Interviewer: What surface does the binder cover?

Designer: A mostly helical face and a short, lysine-rich loop on the HTH asnC-type domain of PYRAB09690, an uncharacterized transcriptional regulator from Pyrococcus abyssi. All structures and binding effects discussed here are computed, not measured.

Interviewer: The target sequence is: LDDLDRAILKLLKKDARLTIAEISNQLKKPESTVHFRIKKLQERGIIEKYTIIVGEPIKPRKLALV

The starting binder, an antibody Fv, is: VH: QVQLVQSGAEVKKPGSSVKVSCKASGYSITSTILEWVRQAPGQGLEWMGIILFAVGYTDYNQRFKGRVTITADESTSTAYMELSSLRSEDTAVYYCARPNPHNPRVLDLWGQGTLVTVSS VL: DIVMTQTPLSLSVTPGQPASISCRSSQSLVESNGKTYLHWYLQKPGQSPQLLIYEASNRFSGVPDRFSGSGSGTDFTLKISRVEAEDVGVYYCMQALDLPQTFGQGTKLEIK

Computed backbone of the complex, before any changes:
């Protein structure tokens, strides 16, 4: 994994709802580059799936997609 | 008022290093990007590098590969650009700039610039 | 790296007359979202660069309407309909599509 791949992963770990356009704008990379990198990360099994963490009704809640 | 305030002018000898500071005031630096651009006397603008504070991502122009380090101290809202192994051609005004928070591809806020003079 | 080429490099204009500055990129600056990542900056004497035009044709806040940008793909133009004394300085185009971001060589505008 290179630095760009790690940056994409860190962004998606913080907010998995980020669009390719939003990642592209933050990293200053073309959308096609970001799209290709994400597809490669999925194909290699580095990105396995997106999910949520469900909190209990009374506790403070964090919504995270992994 | 939102502004970027840079450290003062410096005179350096070849082979040394310089560390220029850029302090953000009037906004939080923690969720933002900062970029560095330099301008040699009588020359145009040259992009040096970027830091994305939220994830610690940095990227540098290959012209400076191995000599530029961009860091930040979130507690003081200050970013730093360090240029090592200085040469006379590194004499320039160094700017920090912030992308617009709602349009990150647009640099709309610039520091006042820091003159670094490298002379024997 | 995306190469940005500006012409002319120097321009001397009588007050009240129009001025035109061209910028050409070595590759298209149009993103898949339809936006064109070409910006124009003015650096007045002794000052930091200031944004004039973003995304080829949009005037930044506070920029007088005598400034206009046009163009698409690889060929771009900044126009000043009536040059004023405060317009002196160096004009730069910049691409923001890919890193490293790159600038044209600059166009120095003077009043004659």
């Amino acid at each position: 994994l290179d630095d760009l791949d790690r940056a994409i992963l860190k962004l998606l770990k913080k907010d998995a709802r980020l669009t390719i356009a939003e990642i592209s704008n933050q990293l200053k990379k073309p959308e096609s580059t970001v799209h290709f990198r994400i597809k490669k990360l999925q194909e290699r099994g580095i990105i396995e799936k997106y999910t949520i963490i469900v909190g209990e009704p009374i506790k403070p809640r964090k919504l995270a997609l992994v | 008022q939102v502004q970027l305030v840079q450290s003062g002018a410096e005179v350096k000898k070849p082979g040394s290093s310089v560390k220029v500071s850029c302090k953000a005031s009037g906004y939080s630096i923690t969720s933002t990007i900062l970029e560095w651009v330099r301008q040699a006397p009588g020359q145009g603008l040259e992009w040096m590098g970027i830091i994305l504070f939220a994830v610690g991502y940095t990227d540098y122009n290959q012209r400076f590969k191995g000599r530029v380090t961009i860091t930040a101290d979130e507690s003081t809202s200050t970013a730093y650009m360090e240029l090592s192994s200085l040469r006379s051609e590194d004499t320039a005004v160094y700017y920090c700039a912030r992308p617009n928070p709602h349009n990150p591809r647009v640099l709309d806020l610039w520091g006042q610039g820091t003159l670094v003079t490298v002379s024997s | 790296d995306i190469v940005m080429t500006q012409t002319p490099l120097s321009l001397s204009v009588t007050p009240g007359q129009p001025a035109s500055i061209s910028c050409r990129s070595s590759q298209s600056l149009v993103e898949s979202n339809g936006k064109t990542y070409l910006h124009w900056y003015l650096q007045k004497p002794g000052q930091s660069p200031q944004l004039l035009i973003y995304e080829a044709s949009n005037r930044f806040s506070g920029v007088p309407d005598r400034f206009s940008g046009s163009g698409s793909g690889t060929d771009f133009t900044l126009k000043i309909s009536r040059v004023e004394a405060e317009d002196v300085g160096v004009y730069y185009c910049m691409q923001a599509l890919d890193l490293p971001q790159t600038f044209g060589q600059g166009t120095k505008l003077e009043i004659k």

How do they meet?

Designer: HC and LC mark the antibody's heavy and light chains, each numbered sequentially. In the target loop, Lys28 forms a salt bridge with HC Glu35, and Lys29 with LC Asp98. HC Arg105 hydrogen-bonds to target Ser24, Asn25 and the Lys29 backbone, while CDR-H2 lies along the target helix running from Asp3 to Lys14.

Interviewer: The first variant is HC Y57W + LC L97Y. HC Tyr57, in CDR-H2, rests against target Asp3, Ala7 and Leu27, and LC Leu97, in CDR-L3, against target Pro30. Gain, loss or no change?

Designer: A predicted gain, so this becomes the current lead. The tryptophan touches target Ala7 and Leu27, and the new tyrosine stays on Pro30. HC Val55 also reaches target Lys14, while LC Asn33 loses a hydrogen bond to target Glu31. Larger rings may cover these nonpolar spots better, but this variant cannot separate the two replacements.

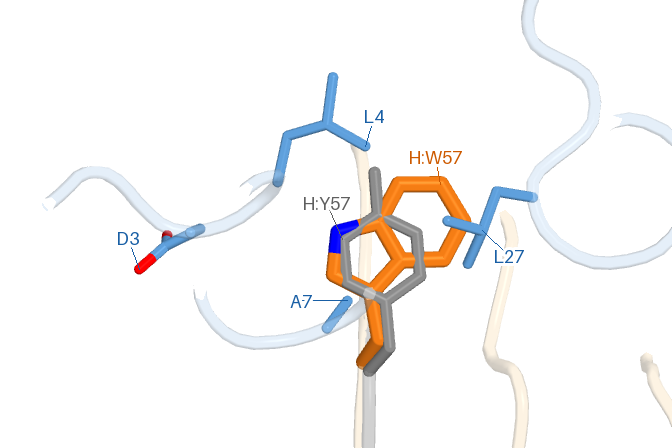
HC Y57W beside target Asp3, Leu4, Ala7 and Leu27, with the old side chain gray, the new one orange and target residues blue. Dashes in these pictures mark polar contacts in a single prediction; the description keeps to bonds found in a majority of the models.

Interviewer: LC Glu31, in CDR-L1, touches target Glu31 and hydrogen-bonds to its backbone, despite their like charges. Is LC E31D bad news for binding?

Designer: Neither good nor bad, by prediction, and the current lead stays. Aspartate keeps those interactions and adds contact with target Pro30. A hydrogen bond to target Glu31 shifts from LC Ser32 to LC Asn33. The like charges remain close, so shortening the acid probably changes little.

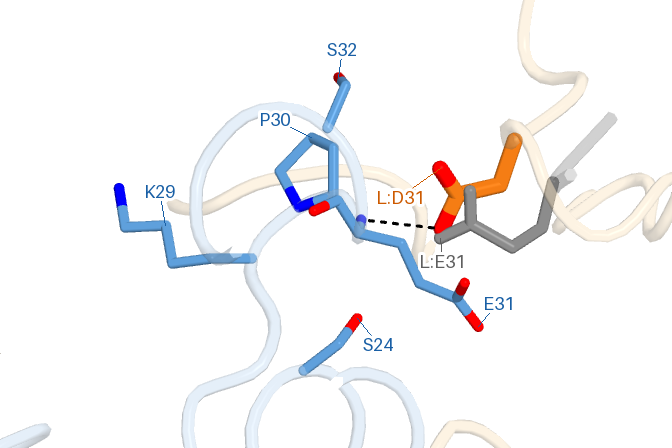
LC E31D with target Lys29, Pro30 and Glu31.

Interviewer: HC W57V puts a small, branched side chain where tryptophan meets target Ala7 and Leu27. Does it leave binding intact?

Designer: Yes, predicted binding is essentially untouched, and tryptophan stays. Valine keeps target Ala7 and trades Leu27 for Lys10. A small nonpolar residue can apparently serve here too.

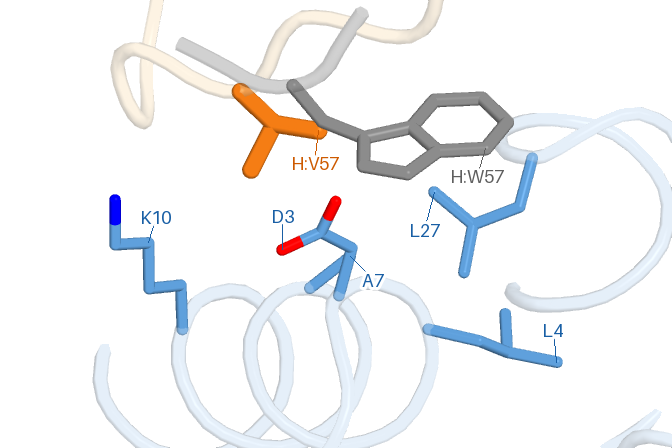
HC W57V with target Ala7, Lys10 and Leu27.

Interviewer: LC E31H removes the acid that sits against target Glu31 and bonds to its backbone. Gain, loss or no change?

Designer: A large predicted loss, so glutamate stays. No reliable binding arrangement emerges, leaving no contacts to explain it. Removing a like charge looks attractive, but both acids may offer a backbone hydrogen bond that histidine cannot reproduce.

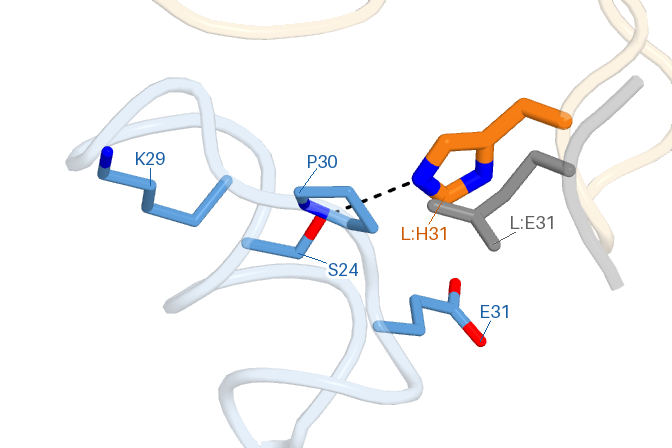
LC E31H with target Ser24, Lys29, Pro30 and Glu31.

Interviewer: HC A54I + LC E31D combines the shorter acid opposite target Glu31 with a replacement in CDR-H2, where alanine only grazes target Lys14. Is that bad news?

Designer: No, nor good: modelled binding is about the same, and neither replacement is kept. Isoleucine reaches target Leu11, and aspartate behaves as it does alone. The added hydrophobic contact seems to bring little.

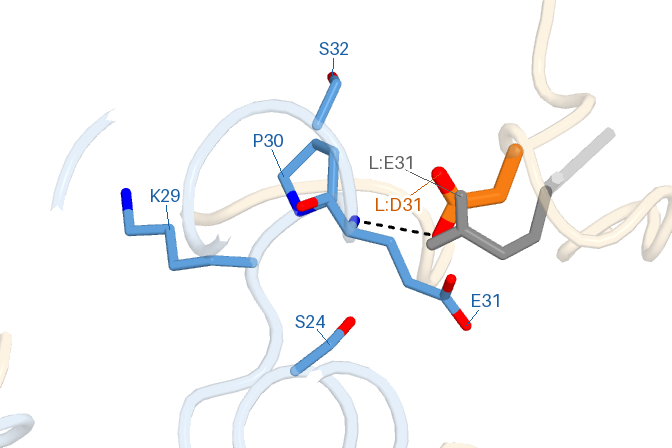
LC E31D, one of the paired replacements, with target Lys29, Pro30 and Glu31.

Interviewer: HC W57R swaps the ring on target Ala7 and Leu27 for a positive side chain. Does binding stay intact?

Designer: No, predicted binding is severely impaired, and the variant is dropped. The complex is too uncertain to read contacts from. My inference is that this nonpolar patch accommodates a charge poorly, even with target Asp3 nearby.

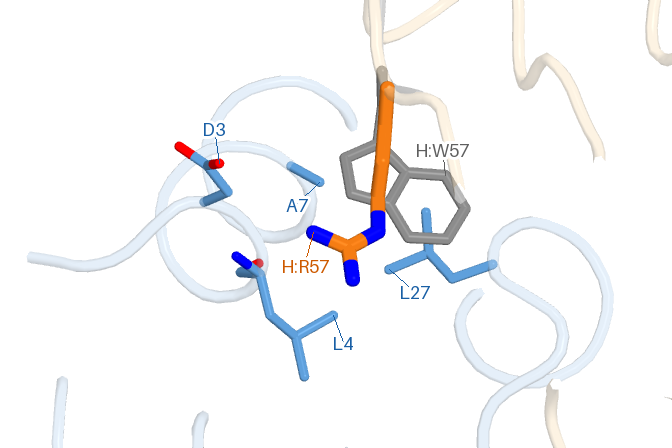
HC W57R with target Asp3, Ala7 and Leu27.

Interviewer: HC Val55, in CDR-H2, nestles against target Lys10, Leu11 and Lys14, and its backbone hydrogen-bonds to Lys10. Gain, loss or no change from HC V55Q?

Designer: A computed loss, so valine stays. Glutamine retains the backbone bond and the Leu11 contact but no longer lies against either target lysine. Lysine has a long hydrocarbon stem, and compact, nonpolar valine probably fits those stems better than a flexible amide does.

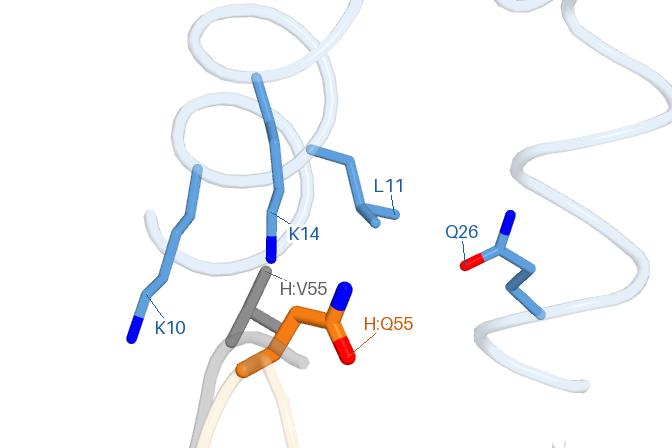
HC V55Q with target Lys10, Leu11 and Lys14.

Interviewer: LC Leu99, in CDR-L3, sits against target Lys28 and Lys29. Is LC L99Y bad news for binding?

Designer: Yes, the prediction is very bad news, and leucine is retained. The antibody cannot be placed with confidence, so the cause is uncertain. A bulky, rigid ring may not fit so close to the target loop.

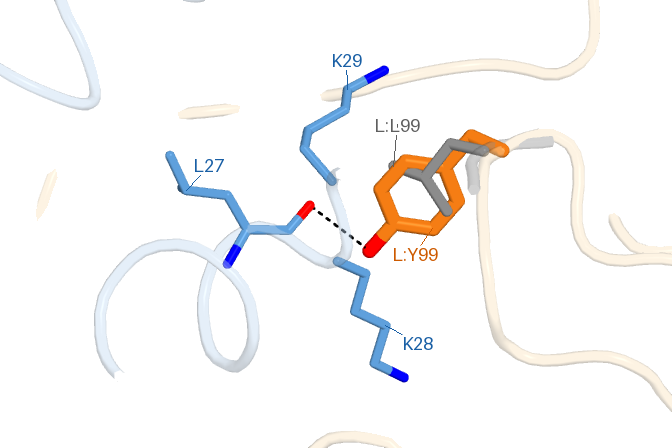
LC L99Y with target Leu27, Lys28 and Lys29.

Interviewer: On the other chain, HC Pro99 in CDR-H3 makes only glancing contact with target Lys28. Does HC P99S leave binding intact?

Designer: Yes, and it improves predicted binding, making this the current lead. Serine hydrogen-bonds to target Lys28. HC Ile33 now touches that lysine too, and the HC Ala54 backbone bonds to target Lys14. The likely benefit is a small polar partner for Lys28, though removing proline may also relax the antibody loop.

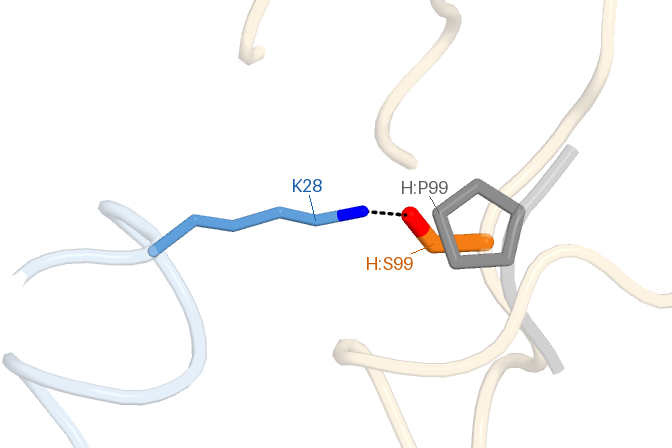
HC P99S with target Lys28.

Interviewer: HC Pro101, also in CDR-H3, has no lasting contact with the target. Gain, loss or no change from HC P101L?

Designer: No real change is predicted, so proline stays. Leucine finds no stable contact either, and nearby contacts are both gained and lost. This side chain probably contributes little to the interface.

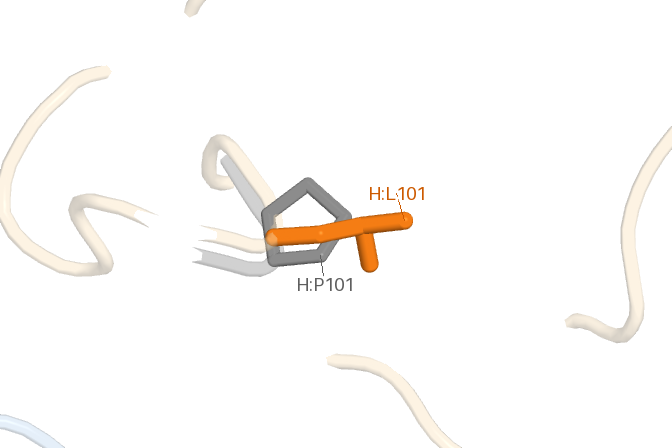
HC P101L, with no target residue near enough to draw.

Interviewer: HC W57Y restores the original tyrosine where tryptophan now touches target Asp3, Ala7 and Leu27. Is that bad news?

Designer: Yes, computed binding is worse, and tryptophan remains. Tyrosine touches the same residues, so those contacts alone don't explain it. Since valine is tolerated and arginine is not, hydrophobic character may matter more than size, with tyrosine's hydroxyl a possible drawback.

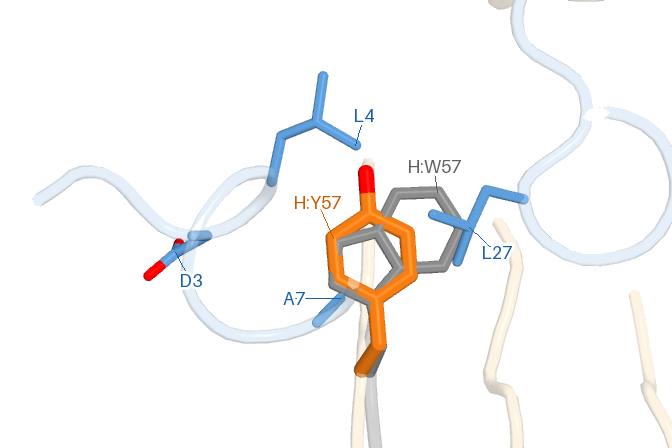
HC W57Y with target Asp3, Leu4, Ala7 and Leu27.

Interviewer: HC N103G removes a CDR-H3 side chain that has no consistent hold on the target. Does it leave binding intact?

Designer: Yes, and binding is predicted to improve, so this is now the current lead. The backbones of HC Gly103 and HC Pro101 both hydrogen-bond to target Asn25. HC Pro101 and HC Leu52 settle against target Gln26, although HC Ile33 loses touch with target Gln26 and Lys28. Glycine permits backbone angles that other residues resist, which may let the loop draw closer to the helix.

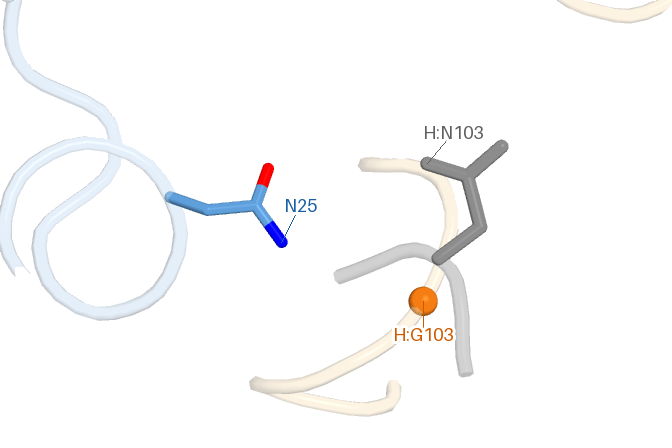
HC N103G with target Asn25.

Interviewer: HC Ala54 hydrogen-bonds through its backbone to target Lys14. Gain, loss or no change from HC A54E?

Designer: Essentially no change in modelled binding, so alanine stays. Glutamate keeps the backbone bond and leans against that lysine, but no salt bridge appears. As with isoleucine, a larger side chain seems to add little here.

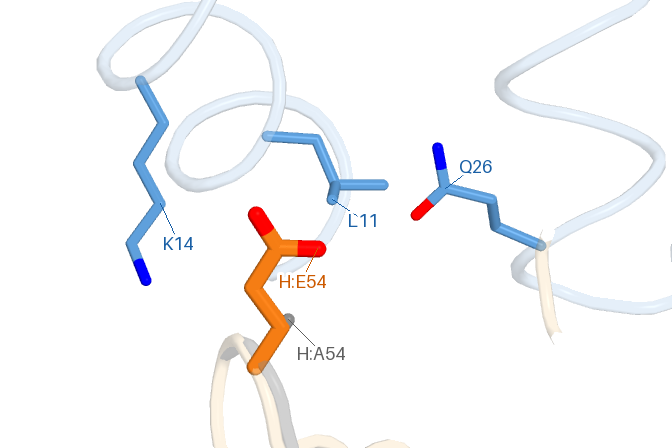
HC A54E with target Leu11, Lys14 and Gln26.

Interviewer: LC Y97L returns to leucine where tyrosine rests on target Pro30. Is it bad news for binding?

Designer: Neither good nor bad in the prediction, and the current lead keeps tyrosine. Leucine covers the same proline, apparently about as well. Together with the loss from HC W57Y, this points to the tryptophan as the source of the first gain, although both reversals come in later backgrounds.

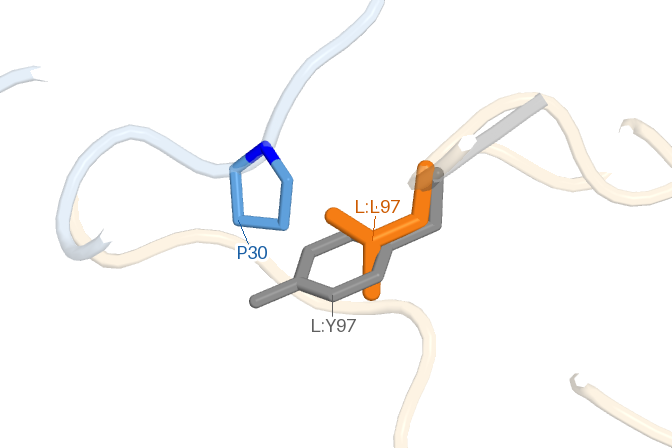
LC Y97L with target Pro30.

Interviewer: Which design is best overall?

Designer: The one carrying HC Y57W + HC P99S + HC N103G + LC L97Y. It is predicted to bind far better than the start, with a confidently modelled interface.

Its sequence is: VH: QVQLVQSGAEVKKPGSSVKVSCKASGYSITSTILEWVRQAPGQGLEWMGIILFAVGWTDYNQRFKGRVTITADESTSTAYMELSSLRSEDTAVYYCARSNPHGPRVLDLWGQGTLVTVSS VL: DIVMTQTPLSLSVTPGQPASISCRSSQSLVESNGKTYLHWYLQKPGQSPQLLIYEASNRFSGVPDRFSGSGSGTDFTLKISRVEAEDVGVYYCMQAYDLPQTFGQGTKLEIK

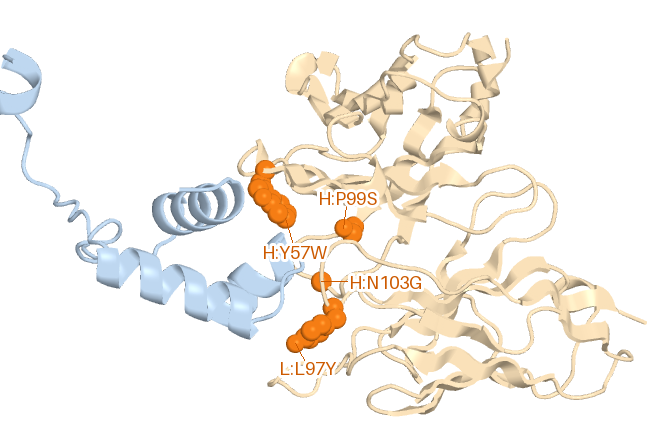
The whole final complex, with the target pale blue, the binder pale orange and side chains that differ from the start as orange spheres.

Interviewer: What does this target want from a binder?

Designer: The predictions favor surrounding target Lys28 with an acid at HC 35, a small hydrogen-bonding serine at HC 99, and aliphatic side chains at HC 50 and LC 99. HC Arg105 and LC Asp98 hold the neighbouring target residues, though their roles, like those of HC Glu35 and HC Ile50, rest on modelled contacts alone.

Along the helices, they favor nonpolar side chains, with valine at HC 55 and tryptophan or valine at HC 57, plus glycine at HC 103 for backbone bonding to target Asn25. LC 31 does well with either acid, despite facing another. HC 54, HC 101 and LC 97 tolerate the replacements tried.

They argue against arginine at HC 57, tyrosine at LC 99 and histidine at LC 31 most strongly, and also against glutamine at HC 55 and tyrosine at HC 57.